# Residue-level determinants of a minibinder interface on a bacterial histidine kinase

The target is a histidine kinase from Bacteria.

Target sequence: MEDLSLHILDIVENATSAGATLVEIHIEVDSENNLFALRIRDDGRGMDQEMLSRVRDPFVTTRRTRRVGLGLSMLEQAAQEAGGYLRITSQPGRGTEVSAVFKADHIDRRPLGDIGLTMISLIVGSPEVDFVCECDLDGEKTSLDTREIKAEIEGAASITDPAILKLIRDLFTAN

Starting minibinder sequence: MAYIDENGGLSYIYDDTVYYYPGVTKEVLEDIIKDIIQEYENKENPEAAADLIDNLKELLEELQ

Backbone model:
């Protein structure tokens, strides 16, 4: 339980299992407009309407569709608890986007959690996948794009090298 | 077309993209549907979404 960052891990695992090669994570907190928004977009297989209904139907499941549905349901519940909602958009062959919107000042809104730790966990679990994370926390912006990092190391090191993972995590703990 | 499923979620397809809003309270769902209708009515070619817009308006009437 129950930083929102744990739900990010679940949703991204759905993306990598769907064959994604790029996962984009966008986090926005705008306290002035009472907005907390989380968007996770992938370029995996995507879903049609029938497939999406299967992951939400408790009577028609496979082990994989049940696991996908649980991750979505947990984020859905977190958003509802904070006065918000979940939106899923998907295009077969193109990918999926999961968007959650919360009221930023809601007393039951879960904390975001350790995004730096989350990102290095994702990278270690799927080093061949590229991740983008864009955070805008009331104007304080942090940006990560593993494609840029991989281009800089150019085979001299692995993206999973502990020194590189530390640099990535420290990006998100700066003030 | 647009429908509300057994779990209270809104589902529709437009331009080969599936949109799904899992079950929410009736009040929030009404607001979501109103916003979707307005978005498509404000597009440069709203005629392309005419059937979707009509379907969403019908759903909205059933909720109200």
């Amino acid at each position: 339980m129950e930083d929102l960052s744990l739900h990010i891990l679940d949703i991204v695992e759905n993306a990598t299992s769907a064959g994604a090669t790029l996962v984009e994570i966008h986090i926005e907190v705008d306290s002035e407009n009472n907005l907390f928004a989380l968007r996770i977009r992938d370029d995996g297989r995507g879903m049609d309407q029938e497939m999406l209904s299967r992951v939400r139907d408790p009577f028609v499941t496979t082990r994989r569709t049940r696991r996908v549905g649980l991750g979505l349901s947990m984020l859905e519940q977190a958003a509802q608890e904070a006065g918000g909602y979940l939106r899923i958009t998907s295009q077969p062959g193109r990918g999926t986007e999961v968007s959650a919107v919360f009221k930023a000042d809601h007393i039951d809104r879960r904390p975001l959690g350790d995004i730096g730790l989350t990102m290095i966990s994702l990278i270690v679990g799927s080093p061949e996948v590229d991740f983008v994370c864009e955070c805008d926390l009331d104007g304080e912006k942090t940006s990560l794009d593993t494609r840029e990092i991989k281009a800089e190391i150019e085979g001299a090191a692995s993206i999973t090298d502990p020194a590189i993972l530390k640099l990535i995590r420290d990006l998100f703990t700066a003030n | 077309m647009a429908y509300i499923d057994e779990n209270g979620g809104l589902s529709y397809i437009y331009d080969d993209t599936v949109y799904y809003y899992p079950g929410v309270t009736k009040e929030v769902l009404e607001d979501i549907i109103k916003d979707i209708i307005q978005e498509y009515e404000n597009k440069e070619n709203p005629e392309a979404a005419a059937d979707l817009i009509d379907n969403l308006k019908e759903l909205l009437e059933e909720l109200q």

All structures and all changes in binding described here are computed predictions; none has been measured.

## The third strand and the N-terminus

The first variant carries Tyr21→Leu, in the binder's third strand. The mutation is expected to hurt binding badly, and the parent is kept. In the parent, Tyr21 lies against target residues Tyr85 and Arg87. The model cannot place Leu21 reliably against the target at all. Leucine is greasy but has no aromatic ring, so a likely reason is that this patch, itself formed by an aromatic and a charged residue, needs the broad, flat face of tyrosine.

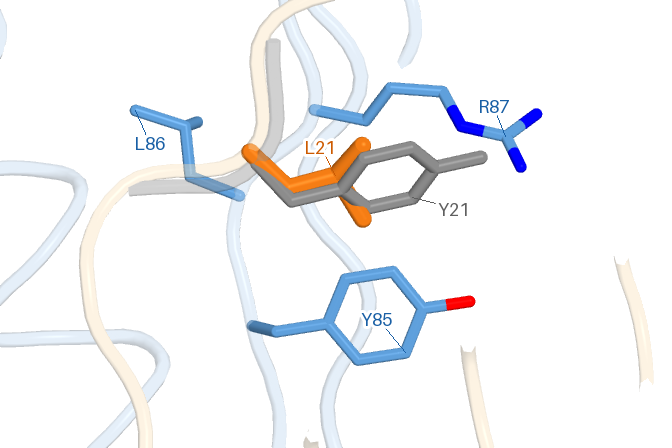
Close-up of Tyr21→Leu, with the old side chain in gray, the new one in orange and target residues Tyr85, Leu86 and Arg87 in blue. Here and below, any dashes link polar atoms that lie close in one sampled model; the text goes by what most predictions agree on, which may be fewer bonds.

Tyr3→Phe alters the binder's first strand. It is expected to make no real difference to binding, so the parent stands. Tyr3 rests on target residue Gln49, and Phe3 does the same. The two side chains differ only by a hydroxyl group, which probably contributes little here; the ring appears to be what meets Gln49.

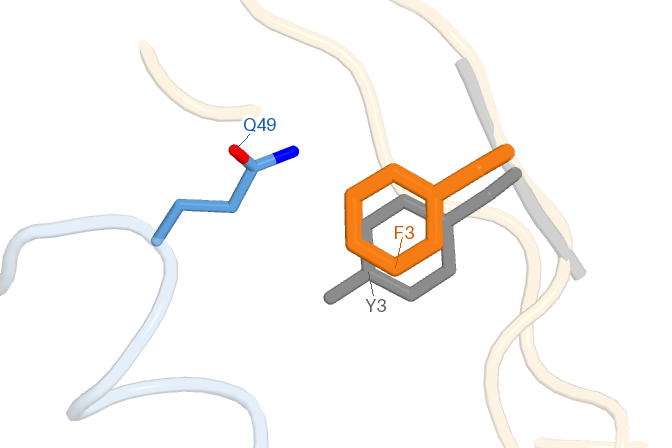
Close-up of Tyr3→Phe, with target residue Gln49.

Met1→Ile sits at the very start of the binder, in a loop. This variant is expected to hurt binding, and it is not carried forward. Both the methionine and the isoleucine graze target residue Gln49 without settling on it. The contacts therefore do not explain the predicted loss.

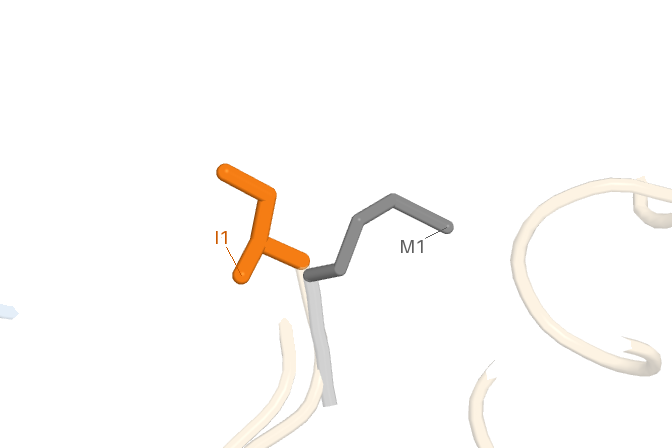
Close-up of Met1→Ile, where no target residue is close enough to be drawn.

## The loop before the third strand, and Val18

Asp15→Asn falls in the loop that leads into the third strand. Predicted binding is essentially unchanged, and the parent is retained. Residue 15 makes only marginal contact with target residue Gln91, whether it is aspartate or asparagine. The swap removes a negative charge while keeping a polar side chain of similar size, and that charge seems to matter little at this spot. Nearby, the binder's Thr17 gains a hydrogen bond to Gln91, with no clear predicted benefit.

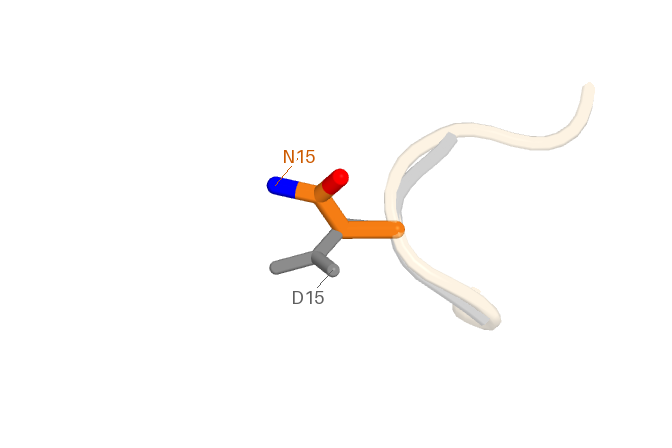
Close-up of Asp15→Asn, where no target residue is close enough to be drawn.

Val18→Leu lies at the beginning of the third strand. The variant is expected to bind about as well as the parent, which remains in place. Val18 packs against target residues Asp48, Gln49 and Leu52, and its backbone pairs with that of Ser90. Leu18 keeps the backbone pairing and the contacts with Gln49 and Leu52 but gives up Asp48, while the binder's Tyr3 leaves Gln49. Both side chains are hydrophobic, which may be why the position accepts either.

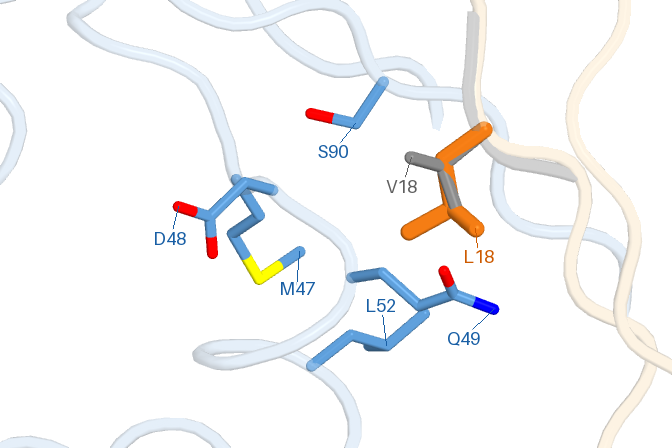
Close-up of Val18→Leu, with target residues Met47, Asp48, Gln49, Leu52 and Ser90.

Tyr3→Ile + Val18→Glu changes two strands at once. Together the mutations are expected to hurt, and the parent is kept. Ile3 has no steady contact with the target, where Tyr3 had packed on Gln49. Glu18 exchanges valine's hydrophobic packing for a salt bridge with target residue Arg56, still pairing through its backbone with Ser90. Elsewhere in the binder, Tyr20 gains contact with Val55, but Ser11 loses its hydrogen bond to Gln49 and Ile13 its packing there. The new salt bridge evidently does not offset the rest, though the pair cannot show which mutation does the harm.

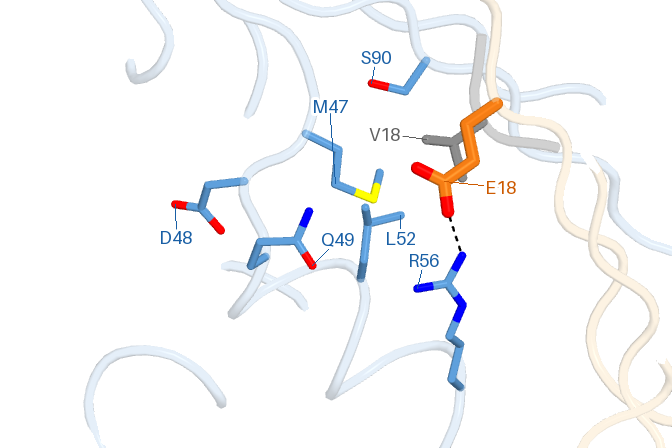
Close-up of Val18→Glu, with target residues Met47, Asp48, Gln49, Leu52, Arg56 and Ser90.

## The end of the third strand

Gly23→Ala adds a single methyl group near the end of the third strand. It is expected to help, and this variant becomes the new parent. The backbone of residue 23 forms a hydrogen bond to target residue Gln80 both before and after. Since that contact is unchanged, it does not account for the gain; it shows only that the small methyl group fits without disturbing the bond.

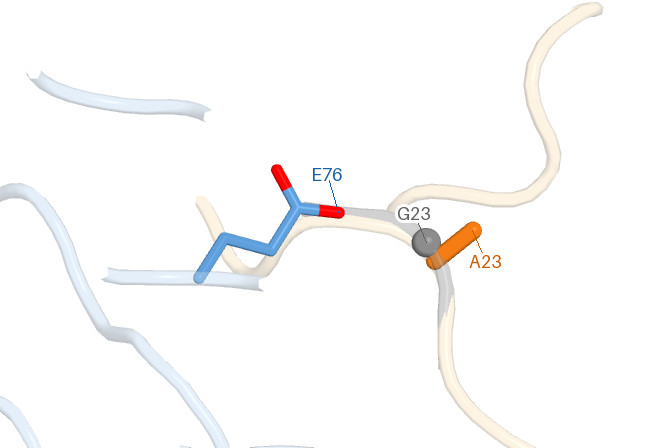
Close-up of Gly23→Ala, with target residue Glu76.

Pro22→Val is made next to the new Ala23. Here it is expected to hurt, so the parent with Pro22 stays. Pro22 packs on target residues Arg56, Glu76 and Leu86. Val22 retains Glu76 and Leu86, loses Arg56, and gains backbone pairing with Leu86. The binder's Val24 also moves into contact with Gly83 and pairs through its backbone with Gly84, whereas Ala23 loses its backbone hydrogen bond to Gln80. With gains and losses on both sides, the contacts alone do not settle why the prediction falls.

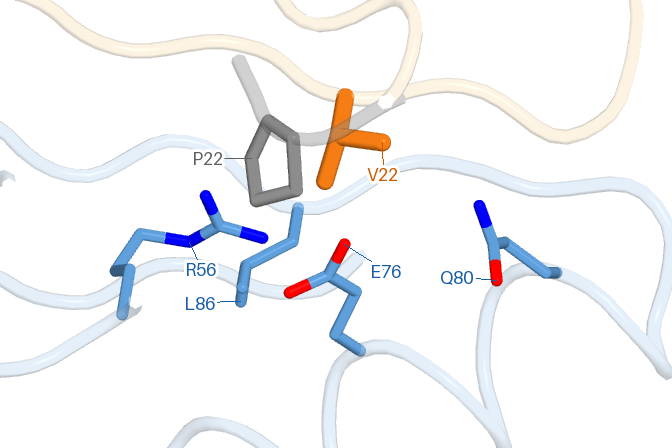
Close-up of Pro22→Val, with target residues Arg56, Glu76, Gln80 and Leu86.

Ala23→Leu + Ile32→Val combines the strand end with the first helix. The double variant is expected to hurt, and neither mutation is carried forward. The backbone of Leu23 bonds to both Glu76 and Gln80 of the target, where that of Ala23 reaches only Gln80. Val32 packs on target residue Tyr85, just as Ile32 does. No listed contact is lost, so the cause stays open. The greater bulk of leucine is one possibility, but the helix mutation cannot be ruled out.

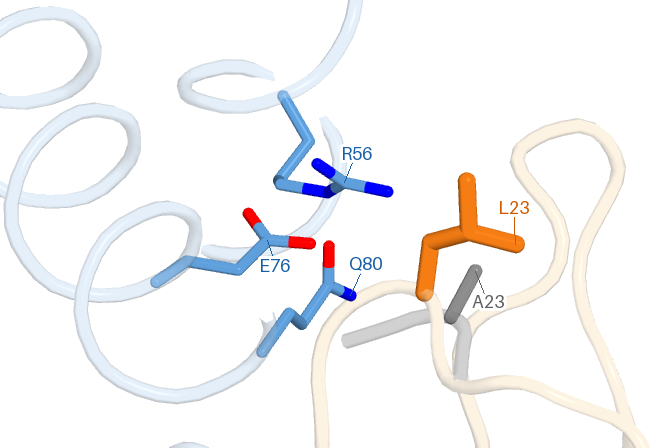
Close-up of Ala23→Leu, with target residues Arg56, Glu76 and Gln80.

Pro22→Met puts a long, flexible side chain at position 22. It too is expected to hurt, and the parent is unchanged. Met22 keeps contact with target residue Glu76 and adds Gln80, but no longer packs on Arg56 or Leu86. Its backbone now pairs with Leu86. As with valine, Val24 gains its contacts with Gly83 and Gly84, and Ala23 loses its bond to Gln80. The lost packing on Arg56, shared by both replacements, may contribute.

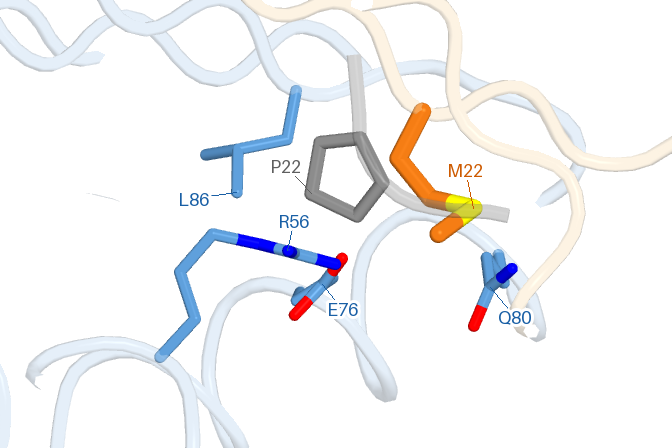
Close-up of Pro22→Met, with target residues Arg56, Glu76, Gln80 and Leu86.

## The first two strands around Gln49

Tyr3→Phe + Ile13→Leu changes two residues that face the same target side chain. The combination is expected to hurt, and the parent is kept. In this parent Tyr3 only skims Gln49, while Ile13 packs on it; in the variant the roles reverse, with Phe3 packing and Leu13 skimming. Tyr3→Phe alone made no real difference in the starting design, which points towards Ile13→Leu. The parent has since changed, however, so this remains an inference.

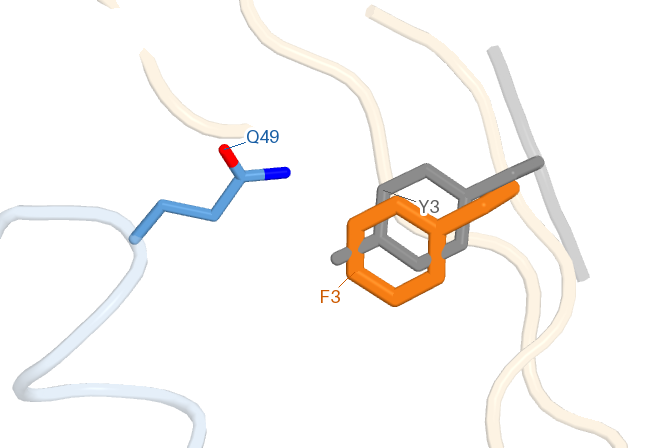
Close-up of Tyr3→Phe, with target residue Gln49.

Tyr12→Leu is also in the second strand. Binding is expected to suffer badly, and the mutation is dropped. Both Tyr12 and Leu12 have only a passing contact with target residue Gln49. The interface therefore gives no explanation for so large a predicted loss.

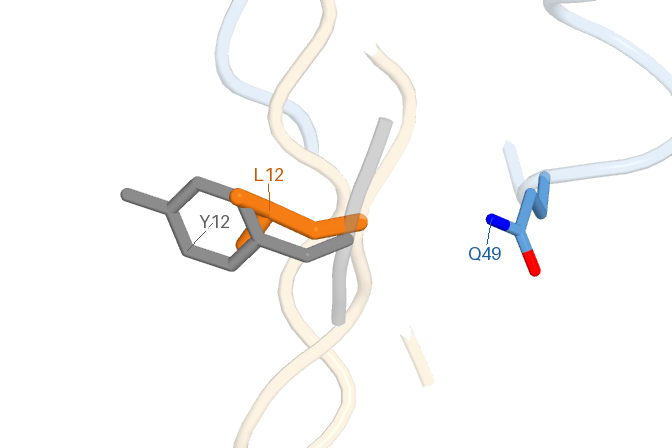
Close-up of Tyr12→Leu, with target residue Gln49.

## The loops flanking the third strand, and the helix

Asp16→Gly + Val24→Ala trims the loops on either side of the third strand. The pair is expected to help and becomes the new parent. Asp16 lies loosely beside target residues Ser90, Gln91 and Pro92; Gly16 remains near the first two. Val24 packs on Gln80, whereas Ala24 bonds to it through its backbone, and Ala23 gives up its own backbone bond to that residue. On the binder's helix, Asp35 gains a hydrogen bond to Tyr85 and Glu39 a salt bridge with Arg87. These new polar contacts plausibly contribute, but the credit cannot be divided between the two mutations.

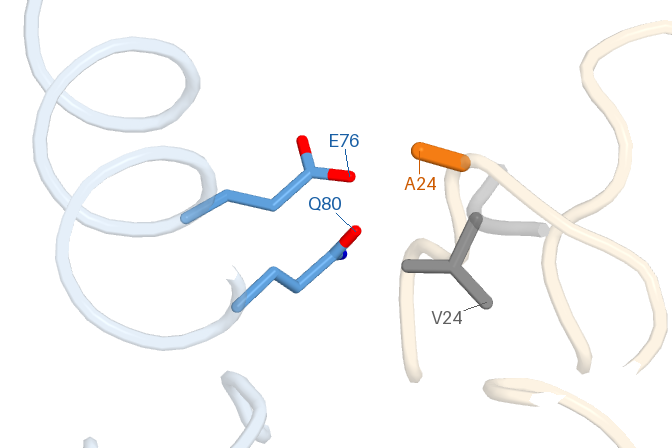
Close-up of Val24→Ala, with the old binder laid onto the new pose and target residues Glu76 and Gln80.

Tyr19→Arg + Asp35→Phe joins a strand mutation to a helix mutation. The variant is expected to hurt badly, and the parent stays. Tyr19 packs on target residue Thr89, and Asp35 hydrogen-bonds to Tyr85. Neither replacement can be placed with confidence. Arginine brings charge where there was an aromatic ring, and phenylalanine cannot replace aspartate's polar contact. Either change could be responsible.

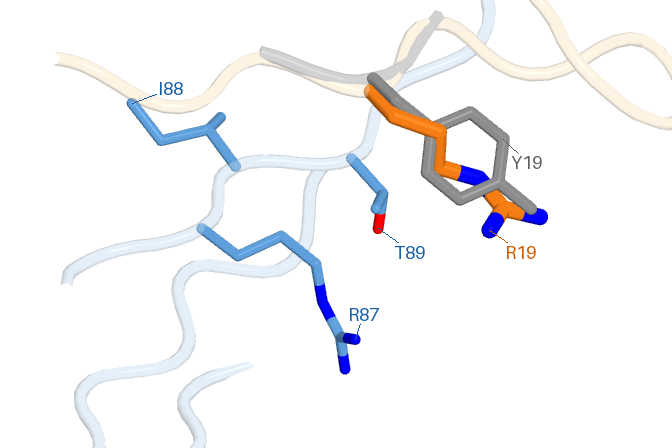
Close-up of Tyr19→Arg, with target residues Arg87, Ile88 and Thr89.

## Positions 22, 12 and 16

Pro22→Val returns, now alongside Gly16 and Ala24. In this setting it is expected to help, and the variant becomes the new parent. Val22 keeps the packing on target residues Glu76 and Leu86 and adds backbone pairing with Leu86. Binder residue Asp5 gains a salt bridge with Arg56, Tyr20 a hydrogen bond to Arg56, and Ala23 a backbone bond to Gln80. In exchange, Tyr20 leaves Leu52, Ala24 loses its backbone bond to Gln80, and Asp35 loses its bond to Tyr85. The same mutation was expected to hurt beside Asp16 and Val24, so its value appears to depend on its neighbours. The new polar contacts with the positively charged Arg56 may be part of the difference.

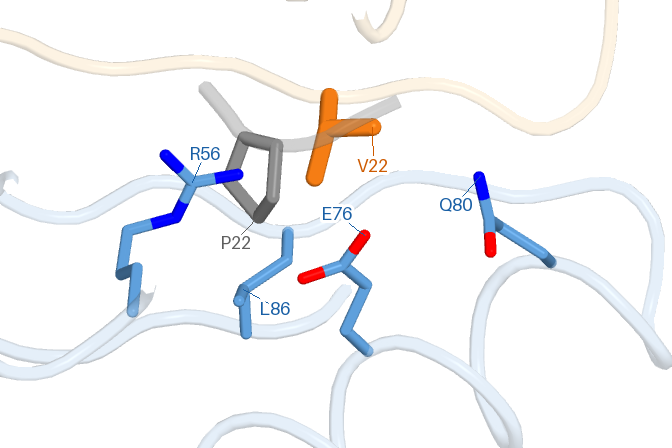
Close-up of Pro22→Val, with target residues Arg56, Glu76, Gln80 and Leu86.

Tyr12→Ser replaces the second-strand tyrosine with a small polar residue. It is expected to hurt badly, and the parent is retained. Ser12, like Tyr12, only brushes target residue Gln49, but the neighbouring Ser11 loses its hydrogen bond to Gln49. That lost bond may play a part, yet it seems too little to explain the whole effect.

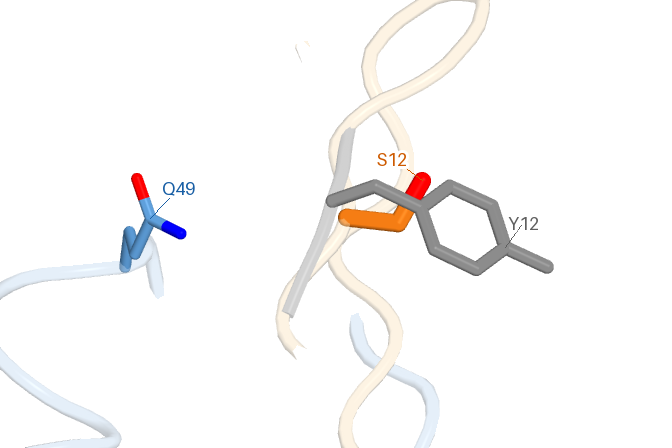
Close-up of Tyr12→Ser, with target residue Gln49.

Gly16→Met places a large side chain in the loop before the third strand. This is expected to hurt badly, so Gly16 stays. Gly16 sits lightly against target residues Ser90, Gln91 and Pro92, and the model finds no dependable position for Met16. Sheer size is the likely problem.

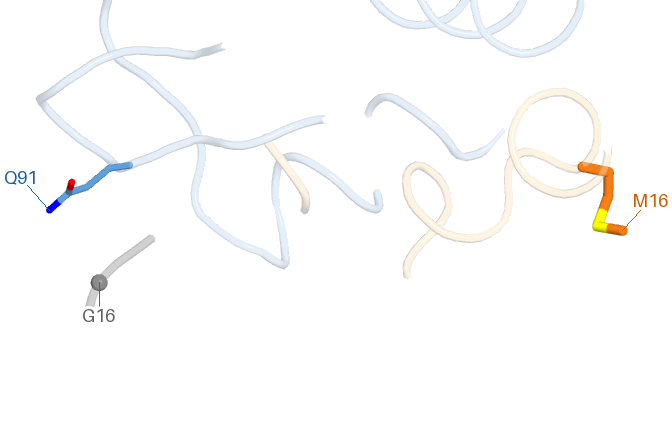
Close-up of Gly16→Met, with the variant laid onto the earlier design's pose and target residue Gln91.

Val22→Ala shortens the side chain at position 22. Predicted binding is about the same, and the parent is kept. Ala22 still packs on target residue Glu76 and pairs through its backbone with Leu86, but it loses the side-chain packing on Leu86, and Ser11 loses its hydrogen bond to Gln49. The features that persist may be enough to hold the prediction steady.

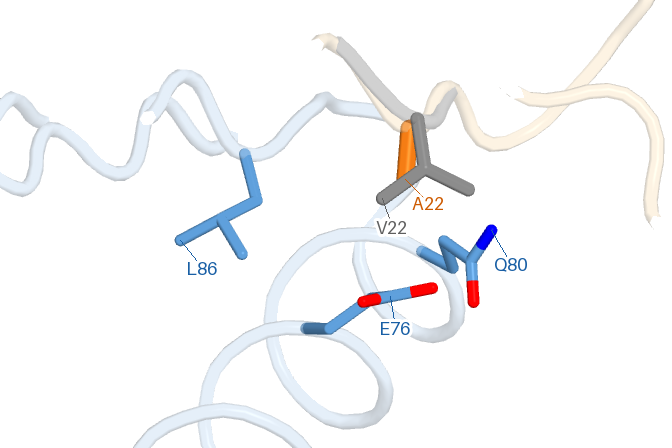
Close-up of Val22→Ala, with target residues Glu76, Gln80 and Leu86.

## The best design

The best design overall is the parent of that last comparison. It carries Asp16→Gly, Pro22→Val, Gly23→Ala and Val24→Ala, and is expected to bind far better than the starting design.

Best minibinder sequence: MAYIDENGGLSYIYDGTVYYYVAATKEVLEDIIKDIIQEYENKENPEAAADLIDNLKELLEELQ

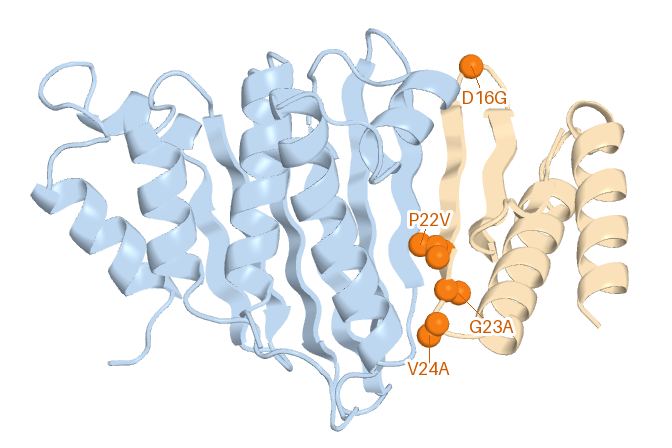
The whole final complex, with the target in pale blue, the binder in pale orange and the side chains that differ from the start as orange spheres.

## What this target wants from a binder

The predictions favor a binder whose third strand, residues 18 to 22, carries the interface. In the best design, the backbones of residues 18, 20 and 22 pair with target residues Ser90, Ile88 and Leu86.

Side chains along this strand have distinct needs. Position 18 accepts valine or leucine; glutamate there is doubtful, having been tried only together with Tyr3→Ile. Position 21 favors tyrosine against Tyr85 and Arg87, and leucine is a poor substitute. Tyr19 is best kept, though the evidence against arginine is shared with a helix mutation. At position 22, valine and alanine are predicted to be equivalent in the best design, but valine was unfavorable beside Asp16 and Val24, as was methionine.

The strand's flanks favor small residues. Alanine is preferred over glycine at position 23, while leucine there is suspect, since it was tested only with Ile32→Val. Glycine at 16 and alanine at 24 are favored as a pair, and a bulky methionine at 16 is to be avoided.

Around target residue Gln49, position 3 tolerates tyrosine or phenylalanine, and Ile13 is probably better left alone. Tyr12 should be kept: leucine and serine are both expected to be very costly, even though its direct contact is slight. Met1 is also preferred over isoleucine, for reasons the contacts do not reveal.